# Fitting a nanobody to the helix and strand edge of ribosome-binding factor A

This site on Leptospira ribosome-binding factor A posed a mixed chemical problem. A helix offered alanines, methionine and leucine close to charged arginines, while the neighbouring strand exposed polar backbone. A binder had to cover nonpolar surface while still supplying hydrogen-bond partners.

Target sequence: MNPIRRRKIEAEAVRTVAMMILSGKVKDPRVHMVSVHRAEISEDGKNMKVFVTAICTDKKKIKVLSGLNSASGLFQATLSGKLGLRITPRMHFLWDEEYIQSLDESLRLTRKPTNTD

Starting nanobody: QVQLVESGGGLVQAGDSLTLSCAASGRTSSILAFGWFRQHPGKEREFVASISRIGGNTYYADSVKGRFTISRDDVKNMVYLQMNSLKPEDTAVYYCAAGVLLRYGGYFSVLYYWGQGTQVTVSS

Co-folded model of the target and the binder:
Amino acid sequence: MNPIRRRKIEAEAVRTVAMMILSGKVKDPRVHMVSVHRAEISEDGKNMKVFVTAICTDKKKIKVLSGLNSASGLFQATLSGKLGLRITPRMHFLWDEEYIQSLDESLRLTRKPTNTD
Amino acid sequence: QVQLVESGGGLVQAGDSLTLSCAASGRTSSILAFGWFRQHPGKEREFVASISRIGGNTYYADSVKGRFTISRDDVKNMVYLQMNSLKPEDTAVYYCAAGVLLRYGGYFSVLYYWGQGTQVTVSS
Repeated sequence: MNPIRRRKIEAEAVRTVAMMILSGKVKDPRVHMVSVHRAEISEDGKNMKVFVTAICTDKKKIKVLSGLNSASGLFQATLSGKLGLRITPRMHFLWDEEYIQSLDESLRLTRKPTNTD
Repeated sequence: QVQLVESGGGLVQAGDSLTLSCAASGRTSSILAFGWFRQHPGKEREFVASISRIGGNTYYADSVKGRFTISRDDVKNMVYLQMNSLKPEDTAVYYCAAGVLLRYGGYFSVLYYWGQGTQVTVSS
């Protein structure tokens, strides 16, 4: 597997999913507030994990992922059309727990204590 | 980090026009696209319009095509929504949004930033 090609496919997947959501091309209202963080394509190119978050309650988290996975065919078709892929990777949407943890750590390290919280 | 502030909402009558504004500040050079969303009472937020920063491509929800126009001023970092021929069903809180491209952990990410919203009310 060519690492440069892998990175290009993964980057384009993030851009494609994000732009489709921002452009209103996904009609399911459960996905309209989703941030797209990264994609990881499998070695054989047949599967792709797409990691996301949103500002929502834990209950809505399940609904958001369900909405994204229900729309996966639309995202997959658009990506393959843009890249001219012969084999369209199946997209699986997952919550990006590591991003939330990493963001919290970055905010603590860069924020100086003040007389407020 | 990007901050968005909406303005221009208010109470109007059916058939009137209204222009919403959104001021973007902070690290605005990383913005990939701007959007307007709205939330009807008791409903989820829905897409209204968006504009890409590069190329200026615009997209609209079917319910607003031909009536609403999104535009931007890159020098002022402003995004506008011109709303013409307003209907009572356009009543909602309107939110400005920006998709910001960031690198995180060796990956590309797109994060959405949101304003606080501005109320638009269209009476019969």

All structures and binding changes were computed, and none was checked by experiment. Numbering runs sequentially along each chain, without an antibody scheme. Each variant was built on the running best and replaced it only by ranking higher.

## CDR3 along the helix and strand

The first variant changed Leu101 to Gln and Val110 to Asp. Leu101 had grazed target Arg15, while Val110 lay against target Ala18 and paired its backbone with target Val36. The variant ranked lower. It could not be placed reliably, perhaps because a charge suited that nonpolar spot poorly.

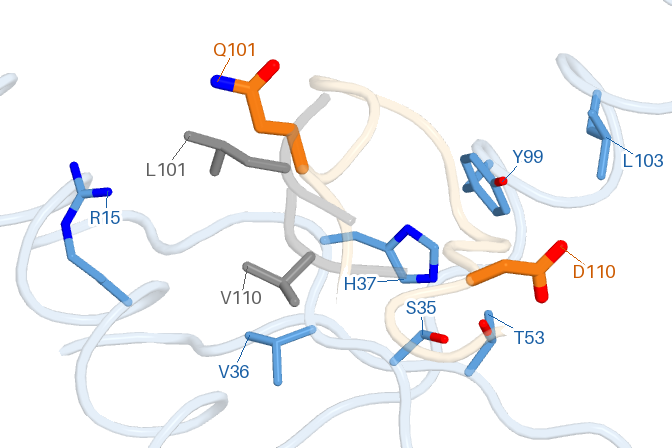
Val110 to Asp and Leu101 to Gln, overlaid on the earlier pose near target Arg15 and Val36, with old side chains gray, new ones orange and target residues blue. Here and below, any dashes link polar atoms that lie close in one sampled model; the discussion ignores those that don't recur across predictions.

Next came Leu32 to Phe, Tyr59 to Ala, Tyr104 to His and Val110 to Thr. The old residues had touched target Met19, Ser23 and Lys25, Ser102, and Ala18, respectively. Predicted affinity was lower. The pose was uncertain, and no single mutation could be blamed.

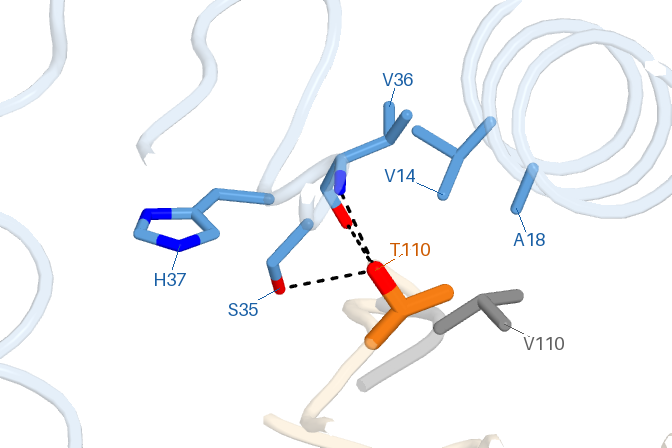
Val110 to Thr beside target Val14, Ala18 and Val36.

Leu32 to Asn, Tyr107 to Arg, Ser109 to Ile and Leu111 to Ile followed. Besides Leu32's contact, Tyr107 had rested on target Arg38, Ser109 had hydrogen-bonded to the backbone of target His37, and Leu111 had brushed the strand. The variant underperformed in silico. Its placement was unclear, but losing a hydroxyl and bringing two arginines together were plausible costs.

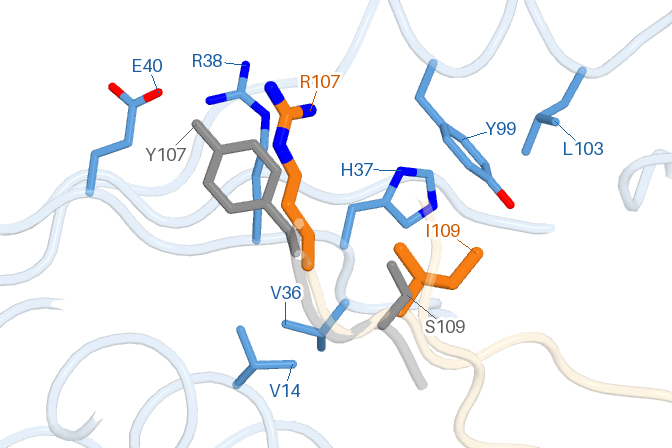
Ser109 to Ile and Tyr107 to Arg near target His37 and Arg38.

Phe108, which sat on target Ala11, was changed alone to Ile. This was predicted to strengthen binding and became the running best. Isoleucine kept the contact, suggesting that a smaller aliphatic group fitted the helix better than a ring.

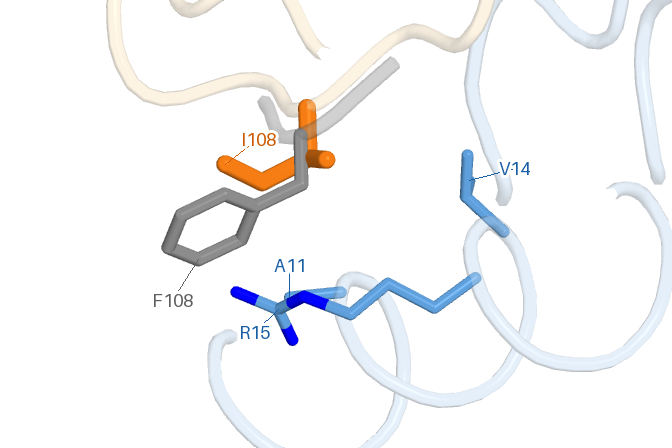
Phe108 to Ile near target Ala11, Val14 and Arg15.

Ile108 to Leu and Val110 to Ile then altered the side chains on target Ala11 and Ala18. The variant ranked far lower. No dependable pose emerged; since both positions stayed hydrophobic, shape may have mattered.

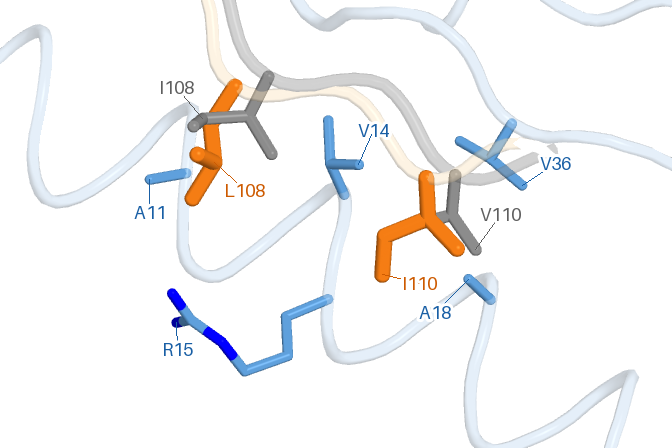
Val110 to Ile and Ile108 to Leu along target Ala11, Val14 and Ala18.

Gly99 to Tyr and Leu111 to Tyr replaced residues in light contact, the former with target Leu22 and the latter with target Ser35, His37 and Leu103. The pair was predicted to weaken binding. The pose was unresolved, and the rings may have crowded the interface.

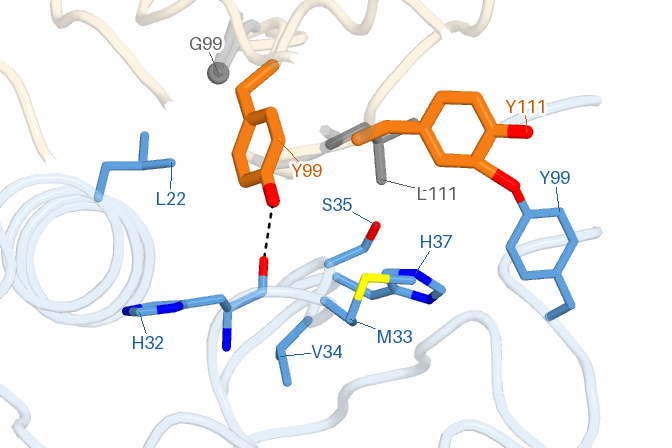
Leu111 to Tyr and Gly99 to Tyr near target Leu22, Ser35 and His37.

Leu101, at the fringe of target Arg15, became Trp, and Leu102, against target Leu107, became Asp. This was expected to be a weaker binder. Placement was uncertain, though aspartate would plausibly be a poor partner for leucine.

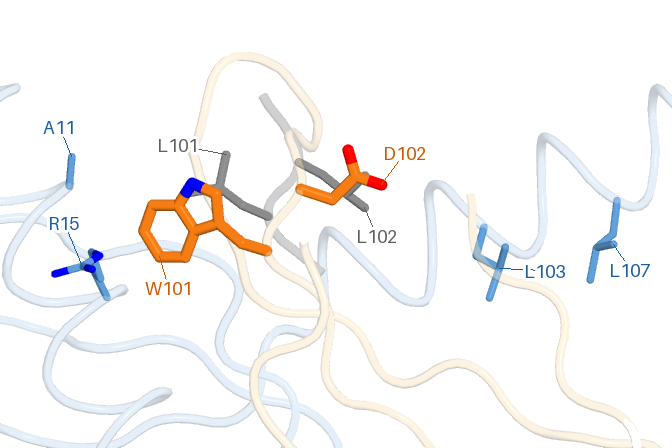
Leu102 to Asp and Leu101 to Trp near target Arg15 and Leu107.

## CDR2 and the flanks of CDR3

Asn57 in CDR2, which had no consistent target contact, was changed to Tyr. The variant ranked lower. Tyrosine found no steady partner either, and the binder's Tyr112 lost contact with target Val34, an indirect effect without a clear cause.

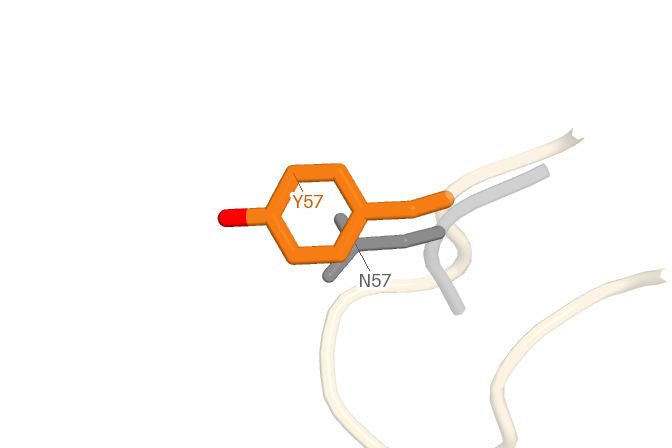
Asn57 to Tyr, with no target residue close enough to draw.

Tyr104 to Arg and Val110 to Ser changed residues lying against target Ser102 and Ser106, and target Ala18, respectively. Predicted affinity was about the same, so the running best stayed. Ser110 lost the Ala18 contact but kept the backbone pairing and added a hydrogen bond to the backbone of target Val36. Arg104 merely skimmed the target's tail. The pose shifted, and gains and losses may have cancelled.

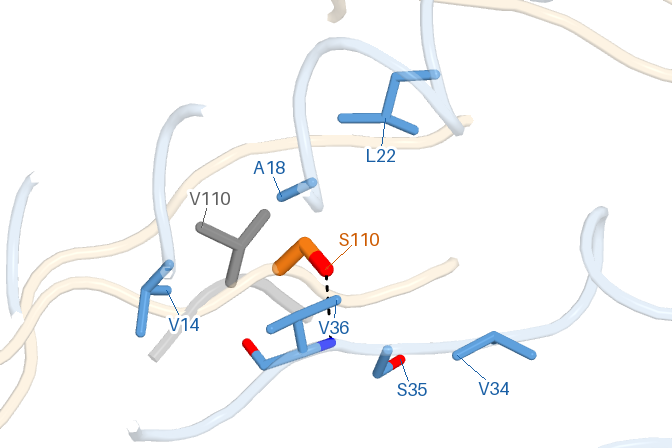
Val110 to Ser beside target Ala18, Ser35 and Val36.

Another variant combined Tyr107 to Val, Ser109 to Ala, Leu111 to Val and Tyr112 to Lys. The first three had met the target's strand. Tyr112 had covered target Ile21, Leu22 and Val34 and hydrogen-bonded to Leu22 and Ser35. The variant ranked far lower. It had no reliable pose, possibly reflecting the loss of both the ring and Ser109's hydroxyl.

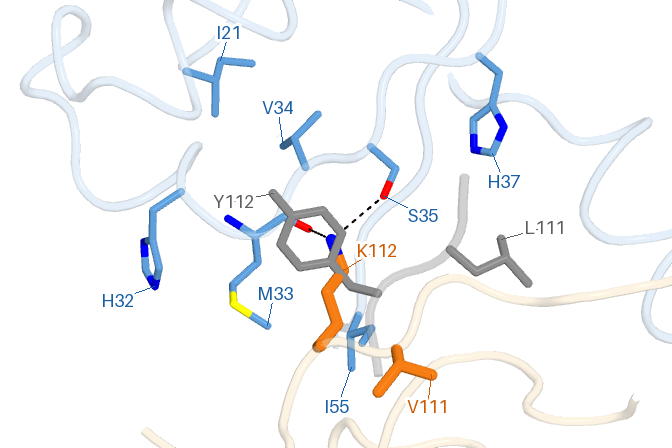
Tyr112 to Lys and Leu111 to Val near target Ile21, Val34 and His37.

Leu102 to Trp and Val110 to Leu enlarged the side chains touching target Leu107 and Ala18. The pair underperformed in silico. With the pose in doubt, crowding was only a possible explanation.

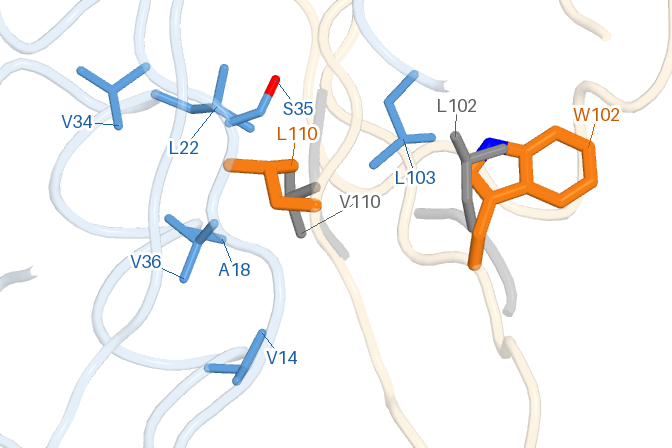
Val110 to Leu and Leu102 to Trp near target Ala18, Val36 and Leu103.

Ala33 to Met, Arg103 to Trp, Tyr104 to Leu and Ser109 to Trp came next. Ala33 had touched target Met19 and Leu22, Arg103 lay near the like-charged target Arg15, Tyr104 met target Ser102 and Ser106, and Ser109 bonded to target His37. Predicted affinity was much lower. No pose was trustworthy; bulk at formerly small positions may have outweighed any relief of repulsion.

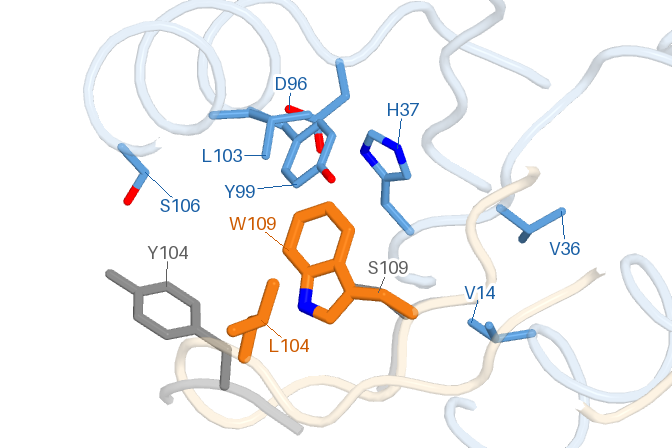
Ser109 to Trp and Tyr104 to Leu near target His37, Leu103 and Ser106.

Tyr107 to Ile and Ile108 to Val trimmed the residues on target Arg38 and Ala11. The variant ranked higher and became the running best. Both contacts survived, although the binder's Tyr112 lost target Ile21. Compact branched side chains may have seated the loop better, but their contributions were not separated.

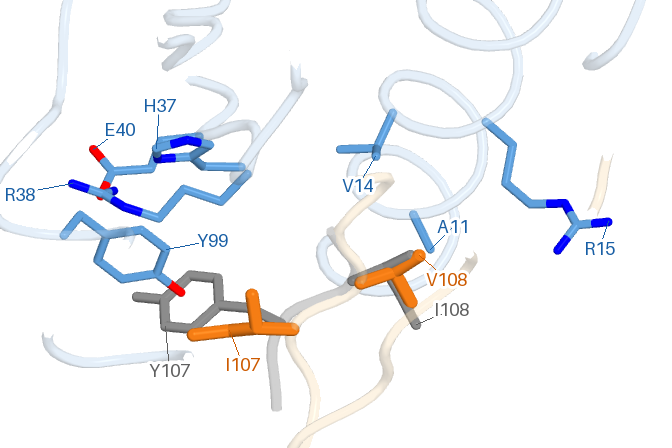
Ile108 to Val and Tyr107 to Ile near target Ala11, Val14 and Arg38.

## Around target Met19 and Leu22

Leu32 to Val, Tyr59 to Leu, Gly106 to Ser and Val110 to Leu were combined. The old residues had touched target Met19, Ser23 and Lys25, Arg7 (lightly), and Ala18, respectively. This was expected to be a much weaker binder. Its placement was uncertain, leaving the cause open, though leucine at 110 had appeared in a lower-ranked variant before.

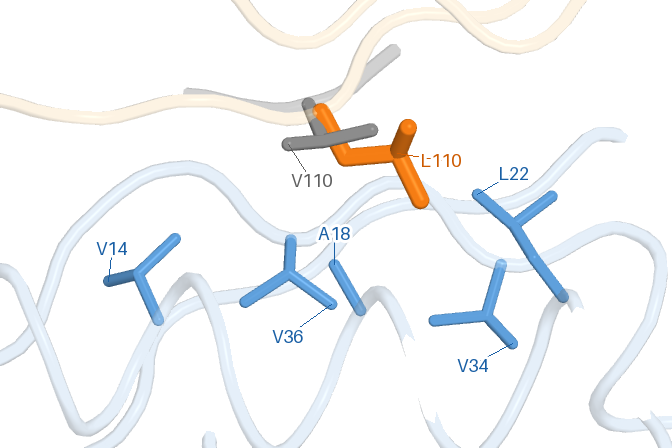
Val110 to Leu near target Ala18, Leu22 and Val36.

Leu32, on target Met19, and Gly105, just reaching target Arg7, both became Arg. The pair was predicted to weaken binding. Arg32 only grazed Met19, and Arg105 had no steady partner. Lost hydrophobic contact and added positive charge beside an arginine-bearing helix were likely costs.

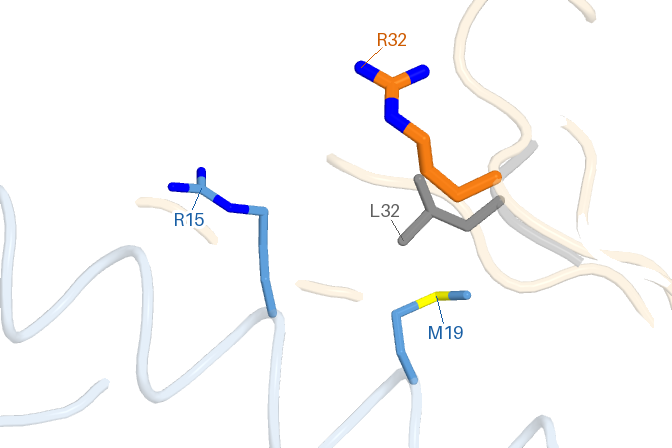
Leu32 to Arg near target Arg15 and Met19.

Tyr112, which lay on target Leu22 and bonded through its backbone to target Ser35, was changed alone to Arg. The variant ranked far lower. No credible pose remained, suggesting that a flexible, charged chain could not replace the ring on this nonpolar patch.

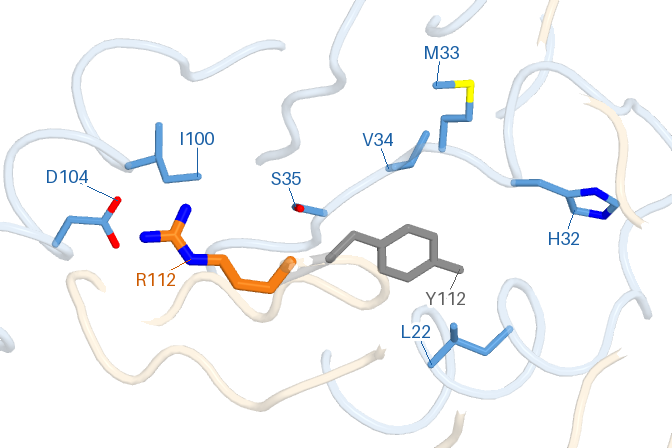
Tyr112 to Arg, overlaid on the earlier pose near target Leu22, Met33 and Ser35.

Asn57 to Tyr, Tyr59 to Met, Gly99 to Leu and Tyr113 to Ile were then made together. Asn57 and Tyr113 had lacked steady contacts, Tyr59 had rested on target Ser23 and Lys25, and Gly99 had brushed target Leu22. Predicted affinity was much higher, and this became the running best.

The pose shifted. Tyr57 reached target Ser23 and Gly24, Met59 met target His32, and Leu99 lay against target Leu22, Met33 and Ser35; Ile113 still had no steady partner. The framework gained contacts with target Met33 and Ile55 but lost others, including a salt bridge from its Glu44 to target Lys60. Broader hydrophobic burial was a plausible reason for the gain, though no mutation could claim it alone. Tyr57 had ranked lower by itself, so its value probably depended on context.

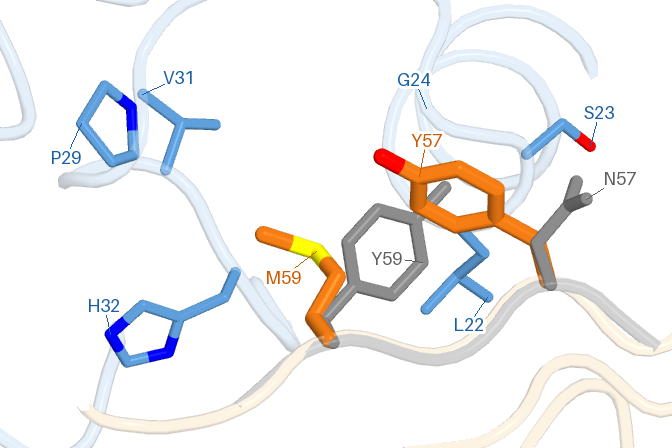
Tyr59 to Met and Asn57 to Tyr near target Ser23, Gly24 and His32, with the old binder overlaid on the new pose.

## What the site asks of a binder

That last variant was the best overall, ranking far above the start with a confidently modelled interface. It carried Tyr57, Met59, Leu99, Ile107, Val108 and Ile113.

Final sequence: QVQLVESGGGLVQAGDSLTLSCAASGRTSSILAFGWFRQHPGKEREFVASISRIGGYTMYADSVKGRFTISRDDVKNMVYLQMNSLKPEDTAVYYCAALVLLRYGGIVSVLYIWGQGTQVTVSS

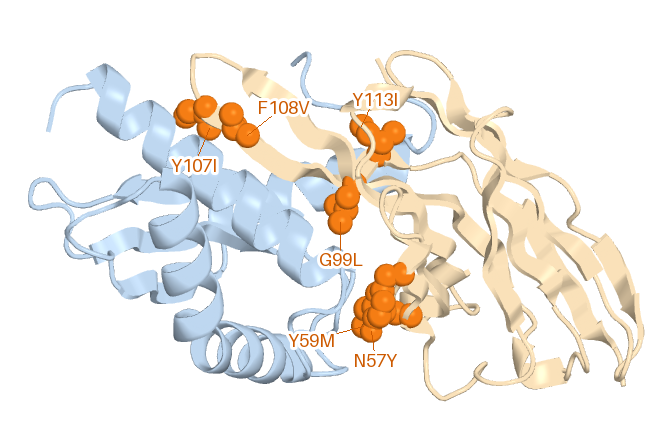
The final complex, with the target pale blue, the binder pale orange and side chains that differ from the start as orange spheres.

The predictions favored a CDR3 that followed the target's strand edge, with Ser109 bonding to the backbone of target His37 and Val110 pairing with target Val36. Compact branched residues suited the helix: Val108 on target Ala11 and Val14, and Val110 on target Ala18. Serine at 110 tied in a double mutant, while every other replacement there, always accompanied by other mutations, ranked lower.

They also favored hydrophobic cover for target Met19, Leu22, Met33 and Ile55, supplied by Leu32, Ala33, Leu99, Tyr112 and framework aromatics. Tyr112 stayed worth keeping, even as its partners moved toward target Met33 and Ile55. The predictions argued most directly against arginine at 112 and, more tentatively, against bulk at 109 and 110 or added positive charge beside the helix.